The target was the bacterial leucine-responsive regulatory protein, a transcription regulator. The site was a β-strand with backbone available for pairing, flanked by helices and loops that presented several hydrophobic side chains.

Target sequence: MEALSKTDKKILSLLQKDGRMSVAEIGRRVGLTASPCTDRIKRLESQGVITGYYARLSPTKLDAGLVVFVQVTLQRTAGDAFKTFTDAIELIPEVEECHLVSGEFDFLVKARVKDMTHYKDLLAGSLLQLPNVQESKSYPVMESVVQRSGIRL

Starting minibinder, 64 residues: MELIEETDLLDERGYRIIREVWEMQAPAPDSPDPDDLEDVTAIIIFTYNPNGNLVIISTRRYVN

Structure prediction before any mutation:
């Protein structure tokens, strides 16, 4: 993979702040005309540096304002226990993130739900049914202090 | 899932601990058949601080 130029990083920074910024505006800000700017953006996409474009949504306005972090410890029984668990948790739409972590537990899960009633229903109906789970600890988020989007360039 | 037992304890510090015992079925470990279920017990513990806020939910599963 080619090293990113200063201009590439500026383009990426602009797109992270406004993914709908026109090529013309991006070119103006980075000192390129439209054709070379388009070529750079297409290269960044084809190289997988830009993986997609997405709308950022308000959880509060969509009645999904509660985040719960869940620490999960699996039973150490068989070599496929982790795959069986990850296949199952992938099907749970309220699960936003699931990470295999180092340390005293196995997976750190981020679930996004409407409220604690919804979370308790999710816990009883889905999370407790996950295969190979020995124990879990759920930490409802009381306040999000810092929540940045994007990668610093 | 079926709730079997629930207890409610207030400790000396003002923490409230609600412990629930549930019976349920879960996929049997080491079985390749996803329909092969075993009976398990789940313990769910809700811990509230003295201000009444839920601070943690802990679960543990075990075979009866």

All structures and binding effects here were computed rather than measured, so they may be mistaken.

At the start, the binder's fourth strand paired with the target strand, with I57, T59 and R61 making backbone hydrogen bonds to target S138, S136 and Q134, respectively. Below, residues numbered up to 64 are the binder's and higher ones are the target's. Each variant was compared with its parent, the best design up to that point.

The first variant combined D30G and I56L. Loop residue D30 had grazed target A78, while I56, on the pairing strand, had rested against K137 and Y139. The variant ranked better and became the parent. L56 kept only the Y139 contact, and G30 lay lightly against T77, A78 and N132. Glycine may have let the loop settle more easily, though either edit could have been responsible.

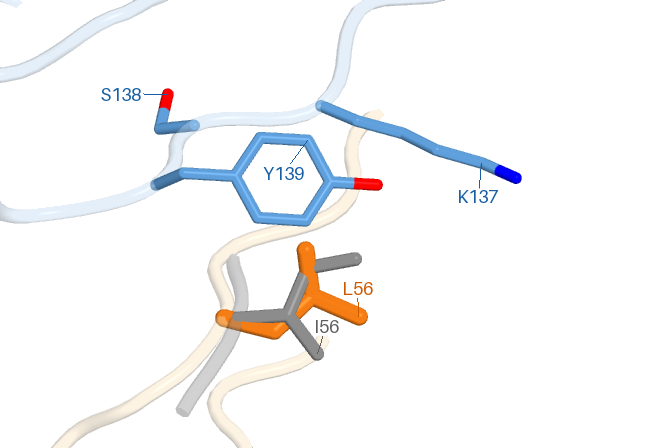
I56L near target K137, S138 and Y139, with the old side chain gray, the new one orange and target residues blue. These views use one predicted model apiece and draw its polar contacts as dashes; some don't hold up in repeat predictions, and the text doesn't count them.

Next came N53E, in a loop that had brushed target M142, and S58E, at a strand position loosely touching S136 and K137. Predicted affinity was higher, and both edits were carried forward. E53 now packed against M142, and binder I57 gained target L123, while E58 remained peripheral. The added packing plausibly helped, since glutamate's methylene groups can lie against a methionine.

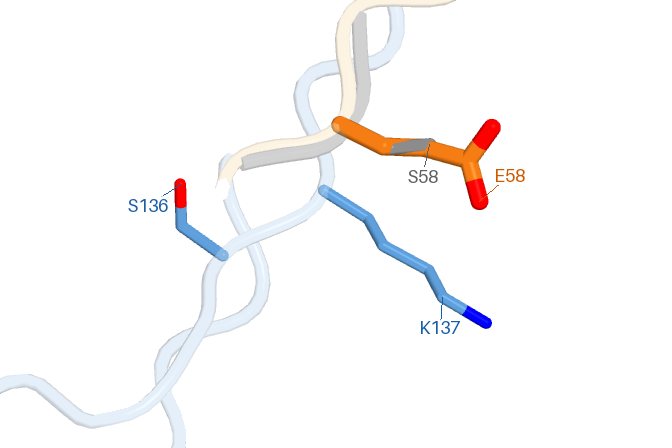
S58E beside target S136 and K137.

I44Y and R60S replaced an isoleucine just reaching target L128 and an arginine salt-bridged to E135. This variant scored below the parent. Y44 packed against L128, but binder M1 and M24 lost their contacts there, M1 also left A124, and S60 could make no salt bridge. The tyrosine may have crowded its neighbours, although its effect could not be separated from the serine's.

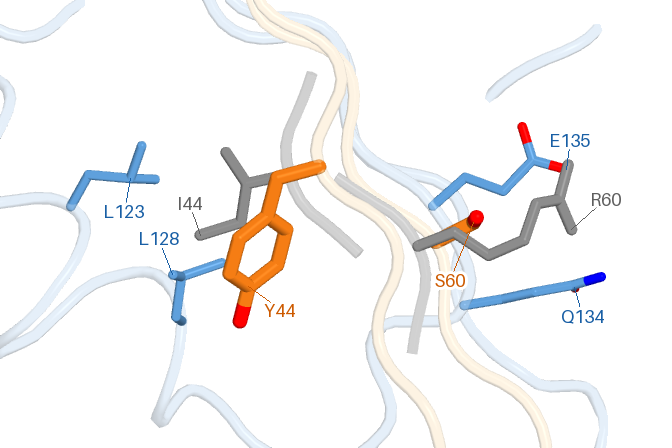
R60S and I44Y with target L123, L128, Q134 and E135.

V55I and L56F enlarged two strand residues that had leaned on target M142 and Y139, respectively. The ranking was essentially unchanged, so the parent stayed. Both contacts survived, and F56 and binder E58 each picked up K137, but E58 also sat near the like charge of target E135. Extra packing and repulsion may have cancelled.

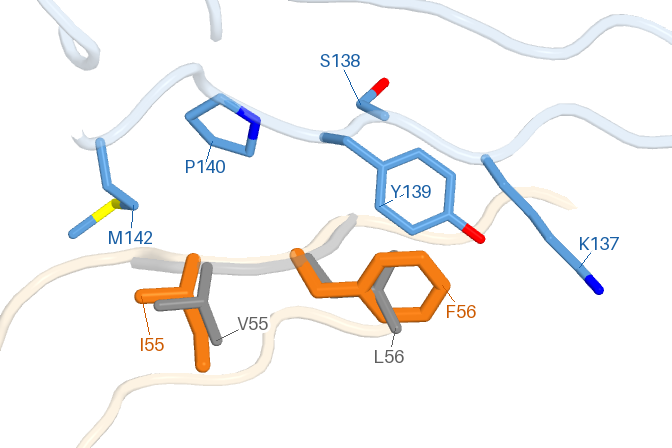
L56F and V55I alongside target K137, Y139, P140 and M142.

P29L altered a loop contact with target T77 and came with T59N. T59 had nestled against L123 and L128 while hydrogen-bonding to both the backbone and side chain of S136. The pair was predicted to bind more weakly. L29 added Q75 and N132, but N59 kept only L128 and the backbone pairing. Threonine probably suited this spot because it offered a methyl to the leucines and a hydroxyl to the serine.

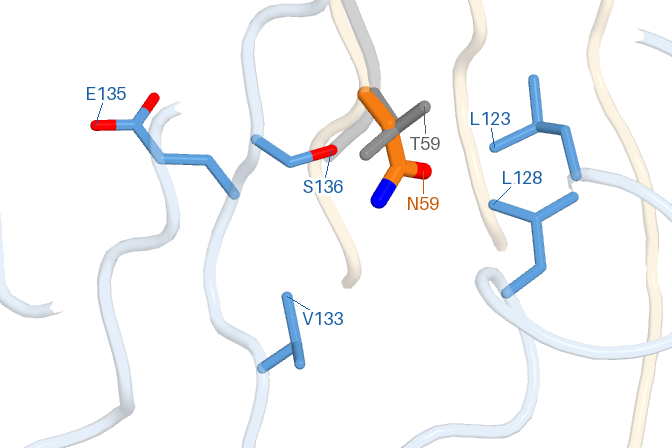
T59N among target L123, L128 and S136.

In the F46D and N49Q variant, the replaced phenylalanine had lain against target K120, and the asparagine had skimmed M142. It ranked worse. D46 formed a salt bridge with K120, but binder Y48 lost its hydrogen bond to that lysine and P29 came off target T77. An exposed charge pair likely did not repay the loss of a ring covering the lysine's hydrocarbon stem.

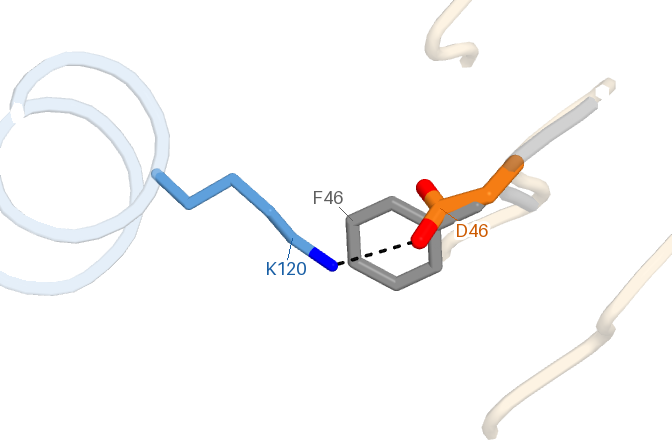
F46D next to target K120.

N49I changed the same marginal M142 contact, while R61D removed an arginine that had hydrogen-bonded to the backbone of target L128, L130 and V133. Predicted affinity was far lower, and no reliable binding arrangement emerged. Aspartate facing backbone carbonyl oxygens would be unfavourable, which made R61D the likelier cause, though N49I was not excluded.

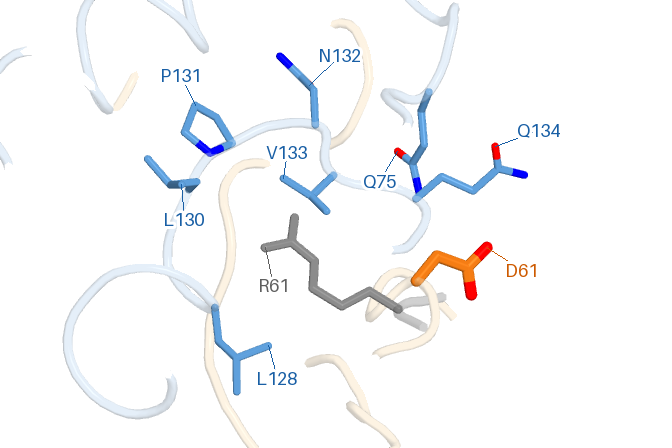
R61D with target L128, L130, V133 and Q134.

E53L and I57R were then tried together. E53 had contacted target M142, and I57 had been tucked against Y119 and L123. The variant scored far below the parent and could not be placed on the target with confidence. A long, charged arginine probably fitted poorly into that hydrophobic patch.

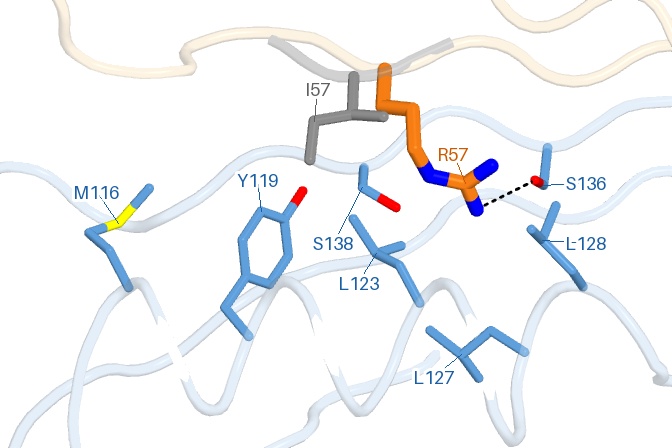
I57R amid target M116, Y119, L123 and S138.

Another variant paired M1I with I57P. M1 had covered target A124 and L128, and I57, besides its packing, had paired with the backbone of S138. This design ranked far worse, with its position on the target left uncertain. Proline has no amide hydrogen to donate and distorts strands, so broken pairing was a reasonable explanation.

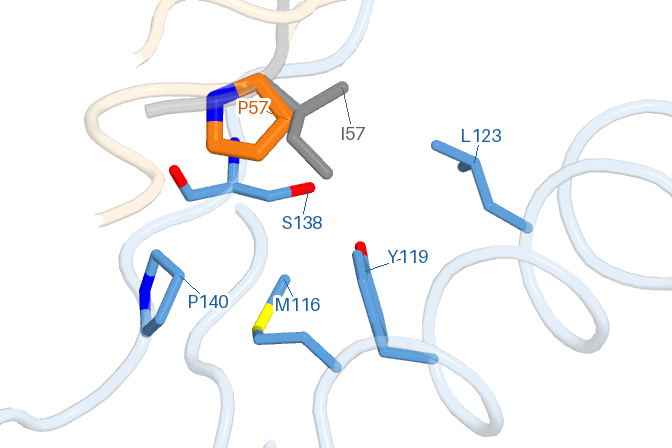
I57P near target Y119, L123, S138 and P140.

Y48F removed a hydroxyl that had bonded to target K120, and R60K swapped the salt-bridge partner of E135. The result was predicted to bind more weakly. F48 had no stable target contact, K60 touched E135 without a salt bridge, and binder E53 slipped off M142. Both edits were conservative, yet each gave up a polar interaction, and either loss might have mattered.

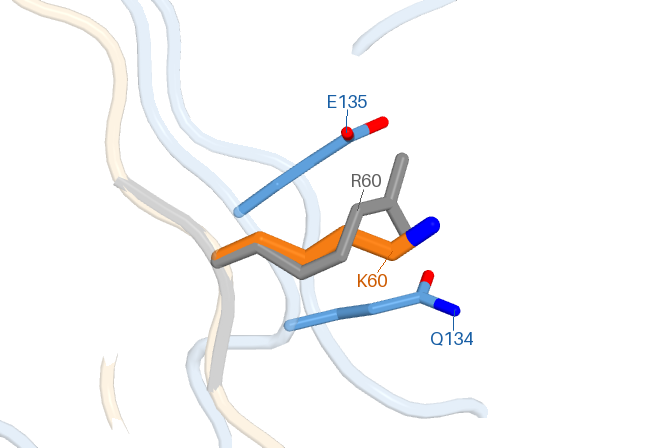
R60K beside target Q134 and E135.

L54M changed a loop residue resting on target M116, and R61Q replaced the arginine bonded to the backbone of L128, L130 and V133. The variant scored about level with the parent and was not kept. M54 added K120, while Q61 retained the L128 bond and the Q134 pairing. Binder Y48 lost its K120 bond, and I57 lost L123. The arginine's full network seemed dispensable, at least alongside methionine.

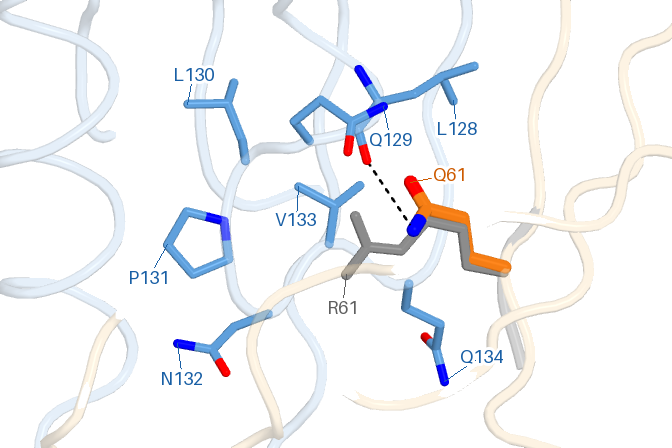
R61Q against the target segment from L128 to Q134.

R60E and R61F reversed the charge facing target E135 and put a ring in place of the backbone-binding arginine. Predicted affinity hardly moved, and the parent was retained. E60 sat near the like-charged E135, and binder M1 and T59 lost A124 and L123, respectively. F61 stayed paired with Q134 and packed against L128 and V133, which perhaps offset those costs.

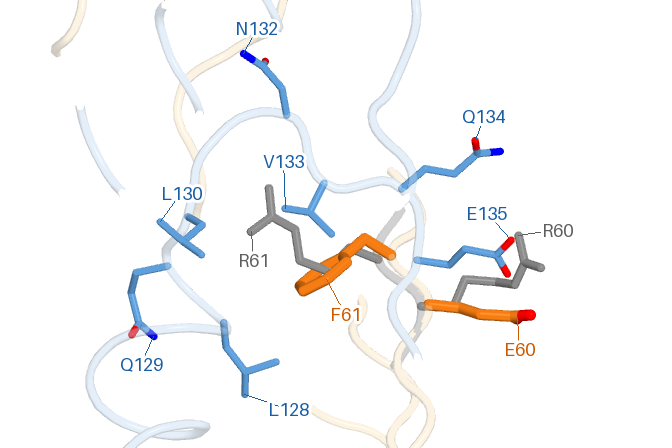
R61F and R60E with target L128, V133, Q134 and E135.

E58F and R61I made two strand positions hydrophobic. E58 had only skirted target S136 and K137, whereas R61 had bonded to L128, L130 and V133. This variant ranked about the same and was set aside. F58 lay against E135 and K137, and I61 against V133, with the Q134 pairing intact. Nonpolar contact apparently stood in for the lost hydrogen bonds.

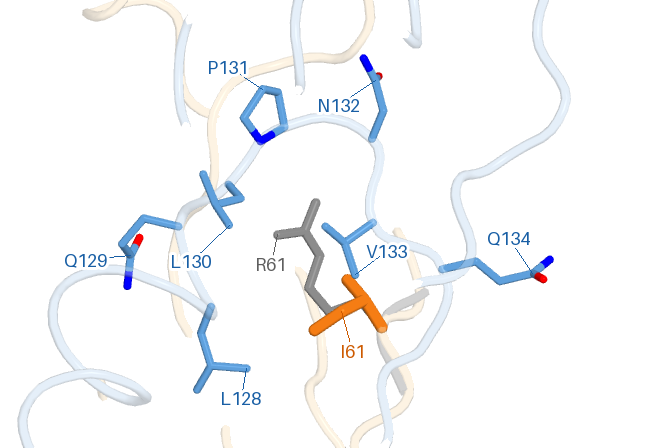
R61I near target L128, V133 and Q134.

The same loosely engaged glutamate and backbone-binding arginine were also changed by E58W and R61F. That combination scored below the parent. W58 hydrogen-bonded to target E135 and packed against it and K137, while F61 met L128 and V133. However, binder M1 lost A124, and T59 lost L123 and a bond to the S136 backbone. Since F61 had been tolerated beside E60, the bulky tryptophan may have unsettled the strand.

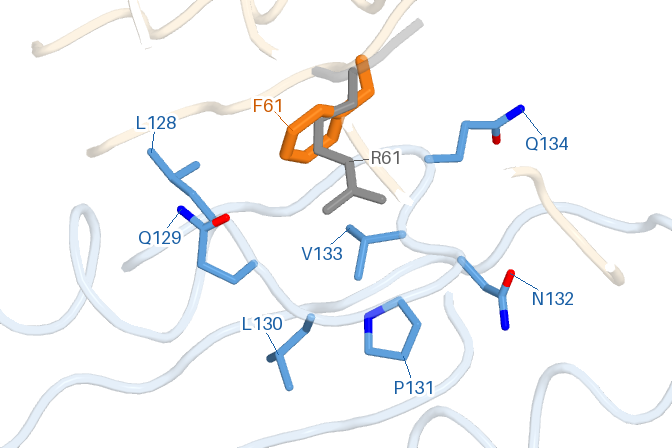
R61F alongside target L128, L130, V133 and Q134.

M1F and R61N changed two residues converging on target L128: M1 had packed against it and A124, and R61 had bonded to its backbone. Binding was predicted to be far weaker. F1 shifted to L128 and Q129, N61 kept only the V133 bond and Q134 pairing, and binder P29 left T77. Disturbing both neighbours of L128 may have been costly, but the contacts did not fully explain so large a drop.

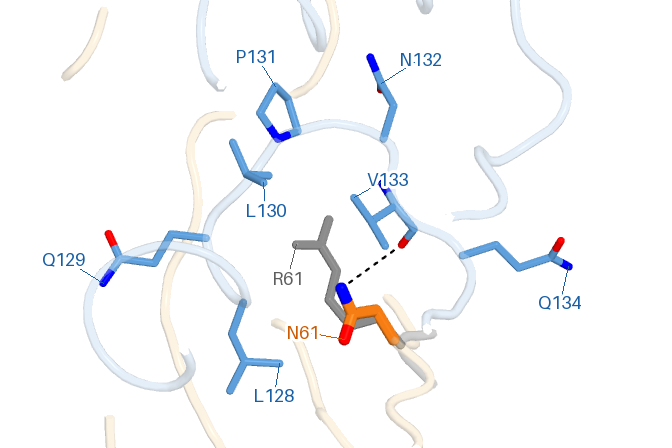
R61N with target L128, Q129, V133 and Q134.

I4L altered a first-strand residue with no lasting target contact, and P29V replaced the loop proline lying on T77. The variant ranked better and became the parent. V29 touched both Q75 and T77, while L4 still made no steady contact. Broader loop packing may have helped, although an effect of L4 within the binder was also possible.

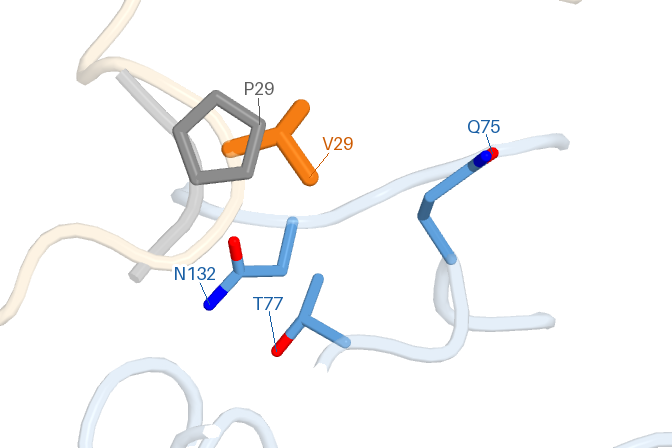
P29V near target Q75, T77 and N132.

L37K and L54D put charges in place of two leucines. L37 had made no consistent contact, and L54 had rested against target M116 and K120. Predicted affinity was lower than the parent's. K37 remained uninvolved, while D54 kept M116 and formed a salt bridge with K120. As at position 46, nonpolar cover seemed to suit this lysine better than an acid, though L37K might have affected the fold.

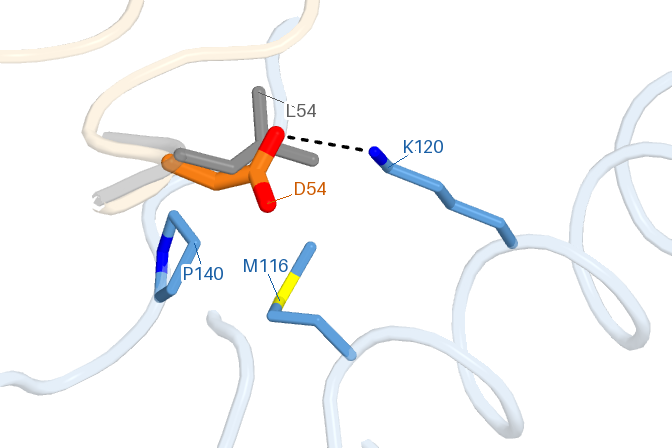
L54D beside target M116, K120 and P140.

The best design overall carried I4L, P29V, D30G, N53E, I56L and S58E. It ranked far better than the start, and its interface was predicted with confidence.

Final sequence: MELLEETDLLDERGYRIIREVWEMQAPAVGSPDPDDLEDVTAIIIFTYNPNGELVLIETRRYVN

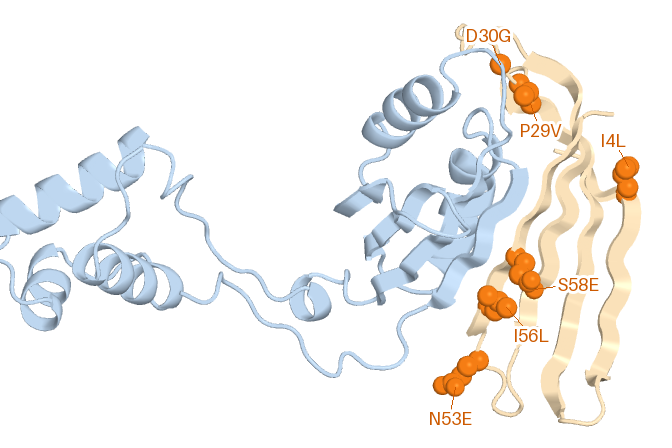
The final complex, with the target pale blue, the binder pale orange and side chains that differ from the start as orange spheres.

Overall, the predictions favored a binder strand paired with target Q134, S136 and S138. Along it, they preferred a hydrophobic residue at 57 for Y119 and L123, and threonine at 59 for L123, L128 and S136. Arginines at 60 and 61 were never bettered, though glutamine, isoleucine or phenylalanine at 61 was tolerated in some combinations, as was glutamate at 60 beside F61. Around the strand, they favored nonpolar cover: binder M1, M24 and I44 over target L128, F46 and L54 over K120, V55 and the stem of E53 on M142, L56 on Y139, and V29 on Q75 and T77.

Because edits always came in pairs, individual preferences remained inferences. With that caveat, the predictions argued against proline or arginine at 57, asparagine at 59, aspartate or asparagine at 61, and acids in place of the hydrophobic residues around target K120. They also disfavored large rings at 1, 44 or 58 wherever the new contacts came at the expense of existing ones.